# Nanobody variants against a bacterial DUF2288 protein

The target was a bacterial DUF2288 domain-containing protein. Its site spanned helices, strands and loops, with acidic residues beside hydrophobic patches.

Target sequence: MPDLRAELIANLDESEWEWLIPHVKRDAVILVTPKLNLLDVGIAIAGDKISEVQQWIDQQLLAKPSTVQLGEWNANPNKRFSTLIIQPYVLIQEIPTTSE

Starting nanobody (VHH) sequence: EVQLVESGGGVVQPGRSLRLSCAASGFLMILRIMHWVRQAPGKGLEWIGNIVGFSNTNYNPSLKSLVTISRDDSTNTLYLQMNSLRAEDTAIYYCARSDTLNYDSYGDIDSFAYWGKGTLVTVSS

The two are predicted to dock like this:
Amino acid sequence: MPDLRAELIANLDESEWEWLIPHVKRDAVILVTPKLNLLDVGIAIAGDKISEVQQWIDQQLLAKPSTVQLGEWNANPNKRFSTLIIQPYVLIQEIPTTSE
Amino acid sequence: EVQLVESGGGVVQPGRSLRLSCAASGFLMILRIMHWVRQAPGKGLEWIGNIVGFSNTNYNPSLKSLVTISRDDSTNTLYLQMNSLRAEDTAIYYCARSDTLNYDSYGDIDSFAYWGKGTLVTVSS
Repeated sequence: MPDLRAELIANLDESEWEWLIPHVKRDAVILVTPKLNLLDVGIAIAGDKISEVQQWIDQQLLAKPSTVQLGEWNANPNKRFSTLIIQPYVLIQEIPTTSE
Repeated sequence: EVQLVESGGGVVQPGRSLRLSCAASGFLMILRIMHWVRQAPGKGLEWIGNIVGFSNTNYNPSLKSLVTISRDDSTNTLYLQMNSLRAEDTAIYYCARSDTLNYDSYGDIDSFAYWGKGTLVTVSS
């Protein structure tokens, strides 16, 4: 059987905002706070870890992108995100533009 | 443990409306694709529709004007509102969850991983 962590690592990727727009239109994008590890979030969601995931939602560490954020990103469609697909959602996390 | 429990079925007169519920435990519905499916006596399974992501709903075109699917995330409950019921709407109604790790087509009934036991709706005068 494939290991869940290994399977999700293979699906971890980077994408430009322009690629993500269709997923926003189908209301399927979850923005993950930089405070959390994207892979750990994906593992918890795929594993139905109710308490952890509900707590993150309640604390808005996982949320829909705001209308302000969408406006900003639509103006810069080359902005890049870390992405992880956990159907029906695409989990995204902003990549700092000046990572040092 | 994933569990789905339908309720709200019963005998209803033609032309009336009925709302079915599906209570989920063991997972958060908002994070999964949830479906309603029905089976009329002596017939195969008929997909009614689903709710995907935060608010996106999709319906069988033949039923679209008669049904509405919604979800209450605070109670982890899925709903099917049915209007203008007809004798041919007599069926066992199931809620179901797609498994998402394989990235399979989420509209394929054969791929649904978890099912409730169903609730019977009888439309009879």

Residues were numbered sequentially along each chain, without an antibody scheme. The nanobody met the target through its binding loops, CDR1, CDR2 and CDR3. Each step mutated the best design so far, called the template, and was compared with it. All structures and binding effects came from computation, not measurement.

## Step 1: Positions 52 and 53

The CDR2 mutations were valine 52 to isoleucine and glycine 53 to tyrosine. Val52 had rested on target Pro88, and the Gly53 backbone had hydrogen-bonded to target Tyr89.

The pair was predicted to strongly disfavor complex formation and was dropped. No reliable pose emerged. Position 53 may have lacked room for a side chain, though the mutations were not tested separately.

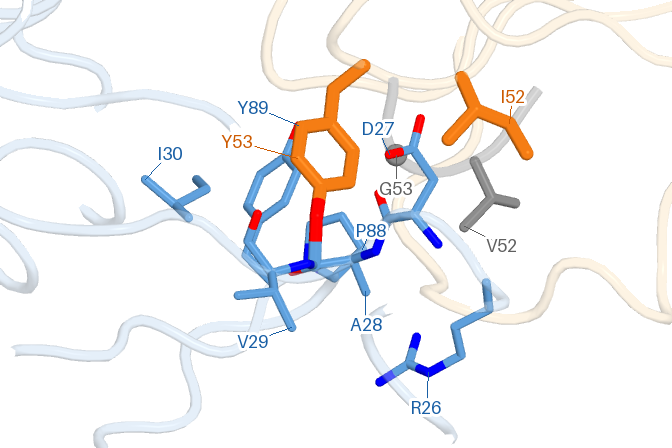
Valine 52 to isoleucine and glycine 53 to tyrosine, with old side chains gray, new ones orange, and target residues, including Pro88 and Tyr89, blue. The close-ups each come from a single predicted structure, whose polar contacts are dashed; some don't hold up in repeat predictions, and the text doesn't count them.

## Step 2: Positions 32 and 97

Arginine 32 to isoleucine in CDR1 accompanied arginine 97 to glutamine in CDR3. Each arginine had formed a salt bridge with target Asp48, and Arg32 had also hydrogen-bonded to the target backbone at Ile45 and Ala46.

Modelled binding trailed far behind the template's, and the variant could not be placed with confidence. Removing the positive charge around target Asp48 was a plausible cause.

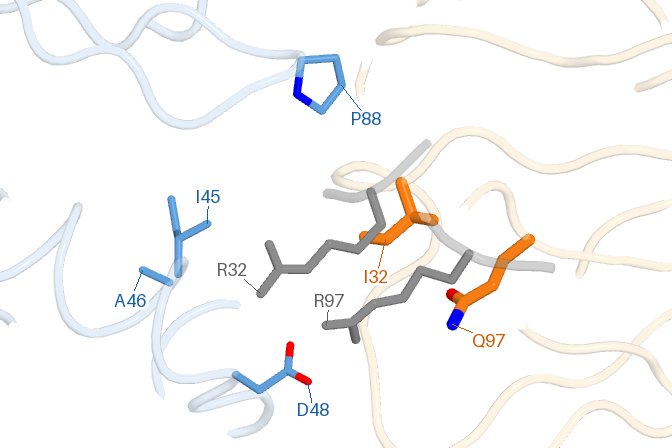
Arginine 32 to isoleucine and arginine 97 to glutamine, with target Ile45, Ala46 and Asp48.

## Step 3: Positions 52 and 103

This step changed valine 52 to threonine and tyrosine 103 to isoleucine. Val52 had touched target Pro88, while Tyr103 in CDR3 had lain against target Ile85 and Gln87.

Judged against the template, the pair conferred greatly diminished predicted binding. With no dependable pose, any reason was tentative: threonine brought a hydroxyl to a nonpolar contact, and isoleucine lacked the ring's reach.

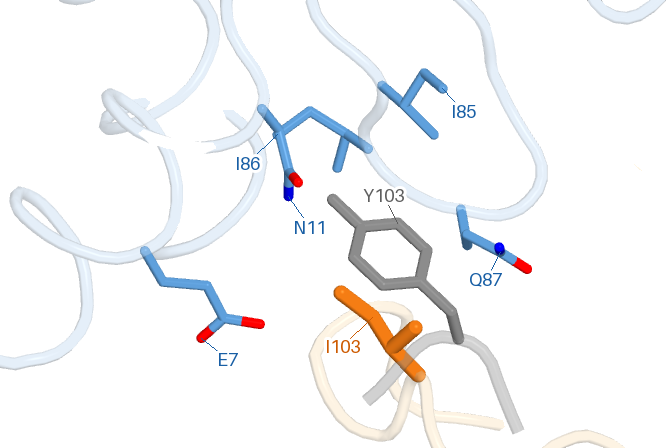
Tyrosine 103 to isoleucine, with target Ile85, Ile86 and Gln87.

## Step 4: Positions 27 and 53

Phenylalanine 27 to asparagine in CDR1 was paired with glycine 53 to aspartate. Phe27 had leaned on target Asp48, and the Gly53 backbone had bonded to target Tyr89.

In this binder, the mutations sharply reduced computed binding and left the pose unresolved. Aspartate may have crowded CDR2 or repelled target Asp27, and losing the Phe27 ring may also have mattered.

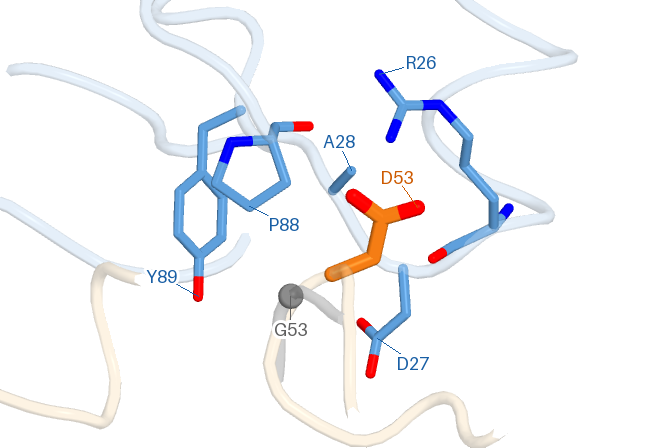
Glycine 53 to aspartate, overlaid on the template's pose, with target Asp27, Pro88 and Tyr89.

## Step 5: Positions 53 and 55

Glycine 53 to tyrosine was combined with serine 55 to tyrosine. These CDR2 residues had hydrogen-bonded to target Tyr89 and Asp27, respectively.

The variant was expected to bind far less tightly than the template. No convincing complex was modelled. Every replacement of Gly53 had fared badly, suggesting a need for glycine's small size or flexibility, although each came with another mutation.

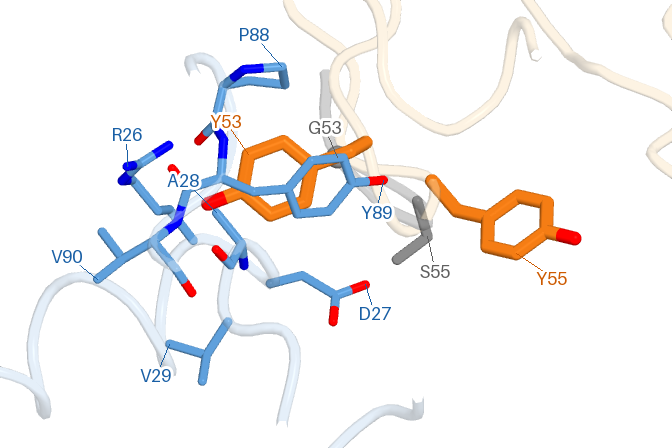
Glycine 53 to tyrosine and serine 55 to tyrosine, overlaid on the template's pose, with target Asp27 and Tyr89.

## Step 6: Position 103

Tyrosine 103 to threonine replaced the ring that had covered target Ile85 and Gln87.

The mutation was predicted to disfavor complex formation and was not kept. Thr103 only grazed target Arg26. Binder Arg32 lost its hydrogen bonds to the target backbone, and binder Val52 left target Pro88. New contacts, from binder Phe54 to target Asp27 and Ala63 and from binder Leu101 to target Pro88, apparently did not compensate. The tyrosine may have helped seat this particular template.

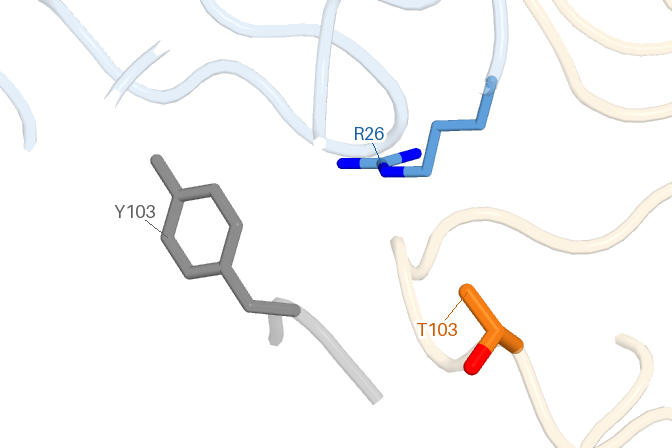
Tyrosine 103 to threonine near target Arg26, with the template overlaid on the variant's pose.

## Step 7: Position 32

Arginine 32 to lysine altered the side chain that had engaged target Asp48 and the backbone of target Ile45 and Ala46.

Predicted binding resembled that of the template, which was retained. Lys32 kept the salt bridge and the bond to Ile45, but not that to Ala46. Binder Thr100 gained packing against target Ile86 and a backbone hydrogen bond with target Gln87. A long, positive side chain seemed sufficient here.

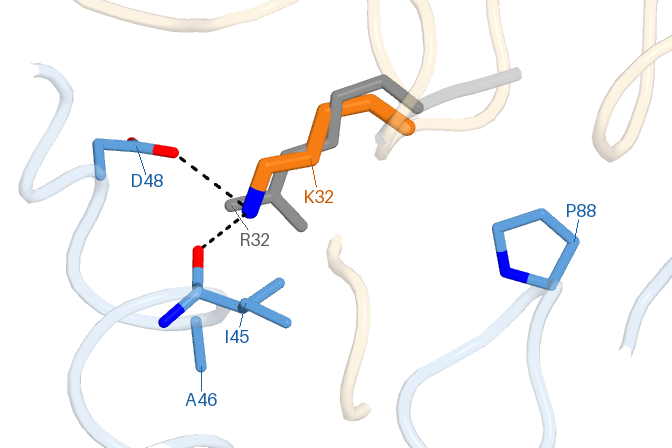
Arginine 32 to lysine, with target Ile45, Ala46 and Asp48.

## Step 8: Position 97

Arginine 97 to glutamate reversed the charge of a CDR3 residue that had paired with target Asp48.

Relative to the template, the mutation conferred much weaker computed binding, with no trustworthy pose. Beyond removing a salt bridge, glutamate probably introduced repulsion with the target's aspartate.

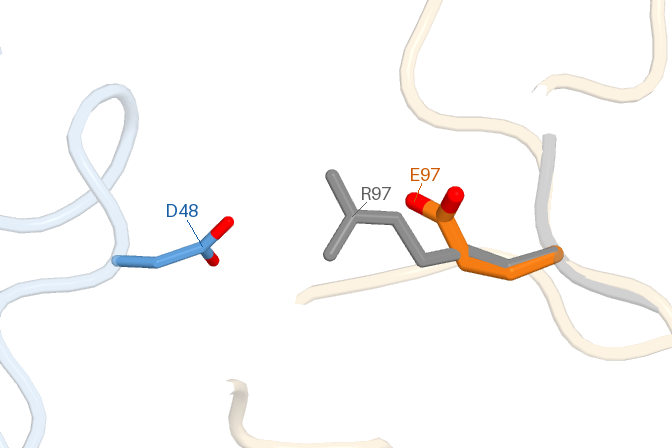
Arginine 97 to glutamate, overlaid on the template's pose, with target Asp48.

## Step 9: Positions 32 and 54

The mutations were arginine 32 to leucine and phenylalanine 54 to asparagine. Arg32 had held target Ile45, Ala46 and Asp48. Phe54 in CDR2 had nestled among target Asp27, Ile30, Lys64 and Tyr89, sharing a backbone hydrogen bond with Asp27.

Together they greatly reduced predicted binding, and the binder's placement was uncertain. Lost charge, lost aromatic packing or both could have been responsible.

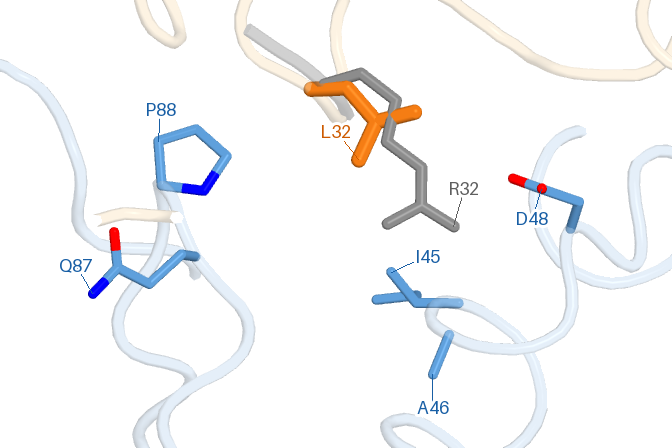
Arginine 32 to leucine, overlaid on the template's pose, with target Ile45, Ala46 and Asp48.

## Step 10: Position 54

Phenylalanine 54 to tryptophan enlarged the ring lying among target Asp27, Ile30, Lys64 and Tyr89.

The variant was expected to bind far more tightly than the template and replaced it. Trp54 kept those contacts, reached target Ala63, and added hydrogen bonds from its side chain to the backbone of target Val29 and from its backbone to target Tyr89. Binder Asn56 engaged target Arg26, while binder Arg97 lost its salt bridge and binder Tyr103 left target Gln87. The indole probably filled the pocket better while supplying a hydrogen-bond donor that phenylalanine lacks.

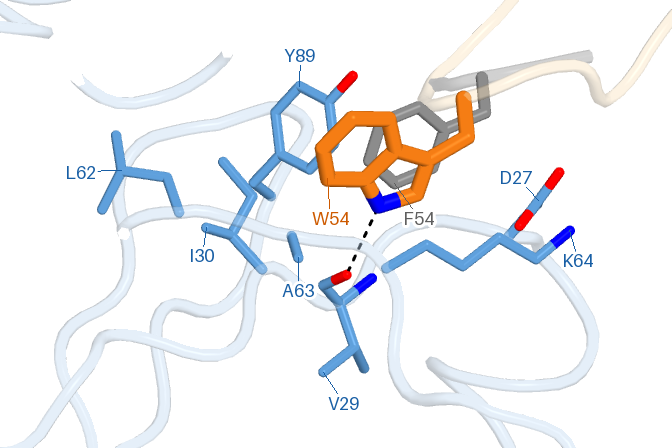
Phenylalanine 54 to tryptophan, with target Val29, Ile30, Ala63, Lys64 and Tyr89.

## Step 11: Positions 54 and 56

Tryptophan 54 to serine came with asparagine 56 to leucine. Trp54 had filled the pocket, while Asn56 had lain against target Arg26 and hydrogen-bonded to its backbone.

In the model, the pair strongly disfavored complex formation. Ser54 merely brushed target Asp27 and Lys64, and Leu56 scarcely met Arg26. Binder Ser55 lost its bond to target Asp27, although binder Arg97 regained its salt bridge. An emptied pocket and the missing hydrogen bonds likely shared the blame.

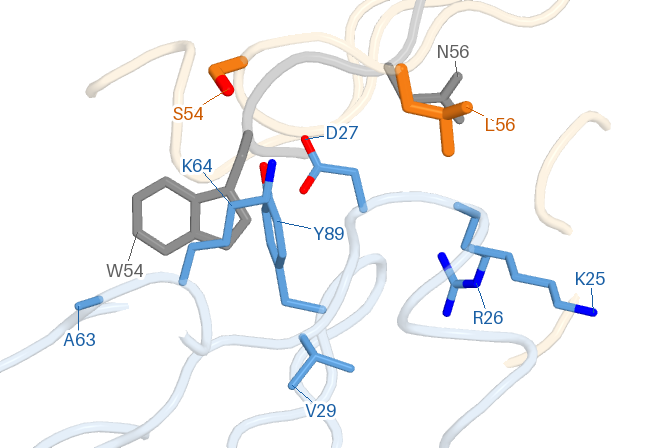
Tryptophan 54 to serine and asparagine 56 to leucine, with target Arg26, Asp27 and Lys64.

## Step 12: Positions 30 and 103

This step changed binder isoleucine 30 to phenylalanine and tyrosine 103 to aspartate. Ile30, in CDR1, had bonded through its backbone to target Tyr89. In this template, Tyr103 only skimmed target Arg26.

Computed binding resembled the template's, and neither mutation was carried forward. Phe30 kept the backbone bond and reached target Ile57, Asp103 made no lasting contact, and binder Arg97 recovered its salt bridge. The loosely engaged tyrosine may have had little to lose, or opposing effects may have cancelled.

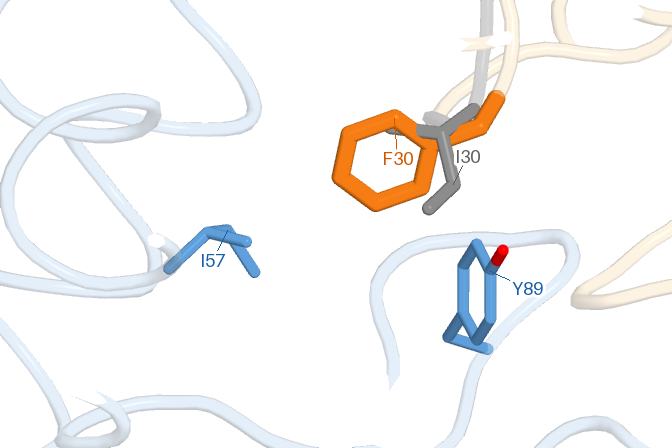
Isoleucine 30 to phenylalanine, with target Ile57 and Tyr89.

## Step 13: Position 54

Tryptophan 54 to lysine replaced the ring that had contacted target Asp27, Val29, Ile30, Ala63, Lys64 and Tyr89.

Judged against the template, lysine conferred severely diminished predicted binding, and no pose was credible. A flexible chain probably could not replace the flat indole, and its charge may have been unwelcome beside target Lys64.

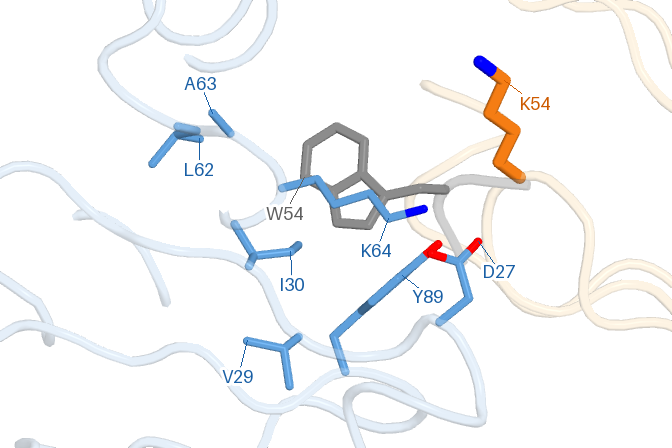
Tryptophan 54 to lysine, with target Ile30, Lys64 and Tyr89.

## Step 14: Positions 33 and 57

Isoleucine 33 to threonine in CDR1 accompanied threonine 57 to isoleucine in CDR2. Ile33 had pressed against target Pro88, whereas Thr57 had made no persistent target contact.

In this binder, the pair boosted modelled binding, and both entered the template. Thr33 hardly reached Pro88, and binder Ile57 still lacked a steady contact. In CDR3, Arg97 rejoined target Asp48, Thr100 formed a backbone hydrogen bond with target Gln87, and Tyr103 settled against that glutamine. The mutated residues' own contacts did not explain the gain, which may have come from loop repositioning.

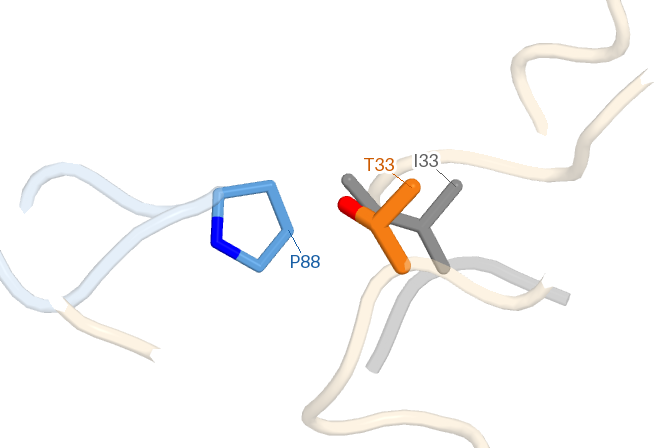
Isoleucine 33 to threonine, with target Pro88.

## Step 15: Positions 27 and 28

The CDR1 mutations were phenylalanine 27 to asparagine and leucine 28 to methionine. Phe27 had covered target Asp48, and Leu28 had sat against the target helix at Ile50, Val53 and Gln54.

The variant was expected to bind less tightly than the template and was set aside. Met28 kept leucine's partners, but Asn27 made only glancing contact with target Asp48 and Ile50. Lost ring packing was a possible cause, though methionine could also have contributed.

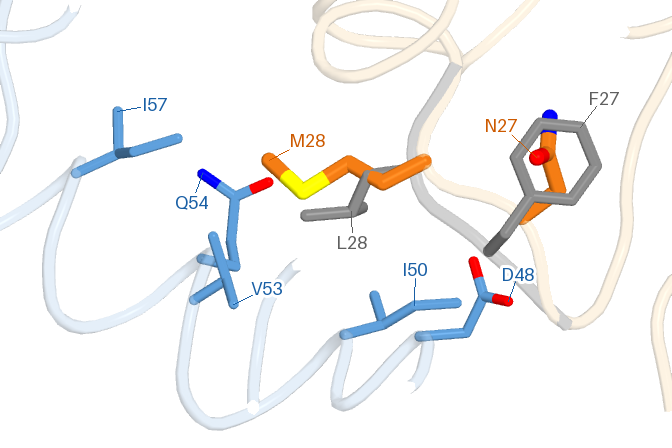
Phenylalanine 27 to asparagine and leucine 28 to methionine, with target Asp48, Ile50, Val53 and Gln54.

## Step 16: Positions 26 and 28

Glycine 26 to alanine joined leucine 28 to arginine in CDR1. Gly26 had lightly touched target Asp48 and Ile50, and Leu28 had rested on target Ile50, Val53 and Gln54.

The pair was predicted to disfavor complex formation and was dropped. Ala26 remained peripheral. Arg28 added a hydrogen bond to target Gln54 but lost target Val53, suggesting a poor trade of nonpolar packing for a polar contact. Alanine's share was not isolated.

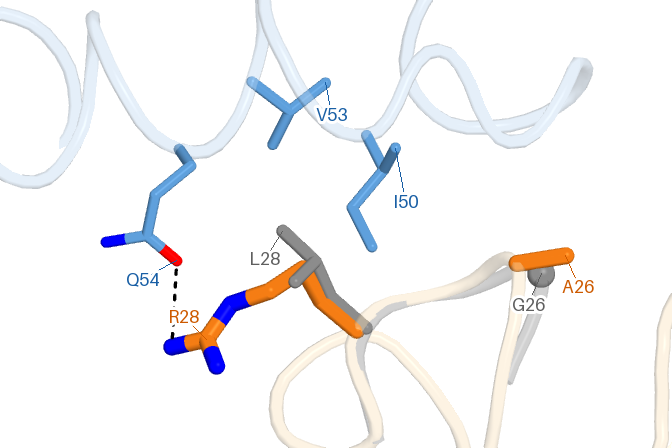
Glycine 26 to alanine and leucine 28 to arginine, with target Ile50, Val53 and Gln54.

## Step 17: Position 100

Threonine 100 to proline changed a CDR3 residue that had touched target Ile86 and shared a backbone hydrogen bond with target Gln87.

Predicted binding surpassed that of the template, and the mutation was kept. Pro100 retained the bond but not the packing, while binder Tyr103 gained packing against target Ile85 and a hydrogen bond to its backbone. Proline restricts backbone rotation and may have held CDR3 in a shape suited to this strand.

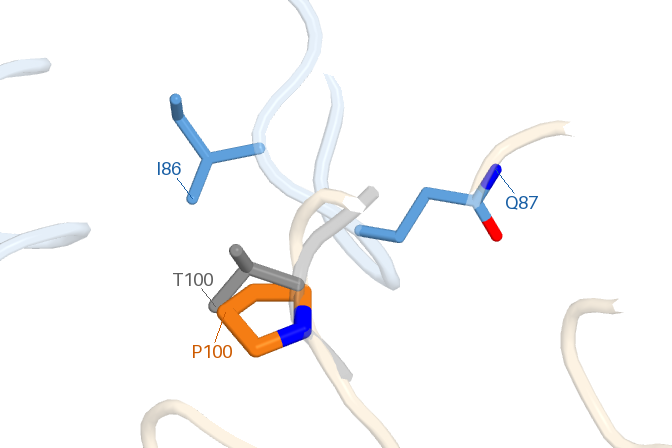
Threonine 100 to proline, with target Ile86 and Gln87.

## The resulting design

The best design carried isoleucine 33 to threonine, phenylalanine 54 to tryptophan, threonine 57 to isoleucine and threonine 100 to proline. Its interface was modelled with confidence, and its predicted binding far surpassed that of the starting nanobody.

Final sequence: EVQLVESGGGVVQPGRSLRLSCAASGFLMILRTMHWVRQAPGKGLEWIGNIVGWSNINYNPSLKSLVTISRDDSTNTLYLQMNSLRAEDTAIYYCARSDPLNYDSYGDIDSFAYWGKGTLVTVSS

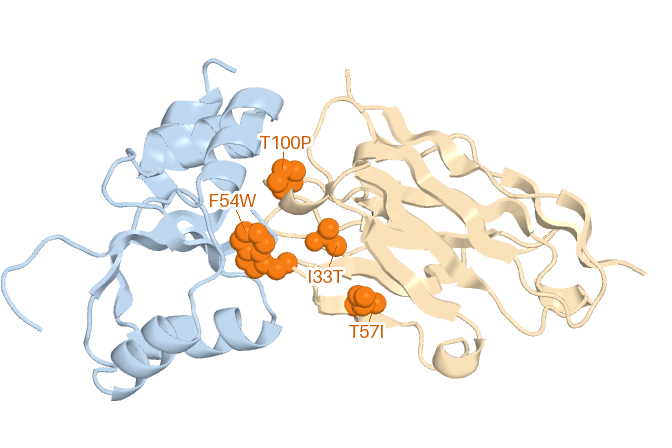
The whole final complex, with the target pale blue, the binder pale orange and side chains that differ from the start as orange spheres.

## What this target wanted from a binder

The predictions most clearly favored tryptophan at binder position 54, where a large aromatic group could pack among target Ile30, Ala63, Lys64 and Tyr89 and donate a hydrogen bond to the backbone of target Val29. Around it, the favored designs kept binder Val52 against target Pro88, glycine at 53, and polar Ser55 and Asn56 facing target Asp27 and Arg26, though these positions were tested only in combinations.

Near target Asp48, the predictions favored positive charge on the binder: arginine or lysine at 32 and arginine at 97. Paired mutations suggested keeping hydrophobic binder Phe27 and Leu28 against that aspartate and the adjoining helix. In CDR3, proline at 100 and tyrosine at 103 suited target Ile85 to Gln87, with the tyrosine seeming to matter when it lay against that stretch. Binder Thr33 and Ile57 were favored as a pair, for unclear reasons.

The predictions argued against lysine at binder position 54 and glutamate at 97. They also disfavored combinations that put a small polar residue at 54, added a side chain at 53, made 32 nonpolar, or made 27 or 28 polar.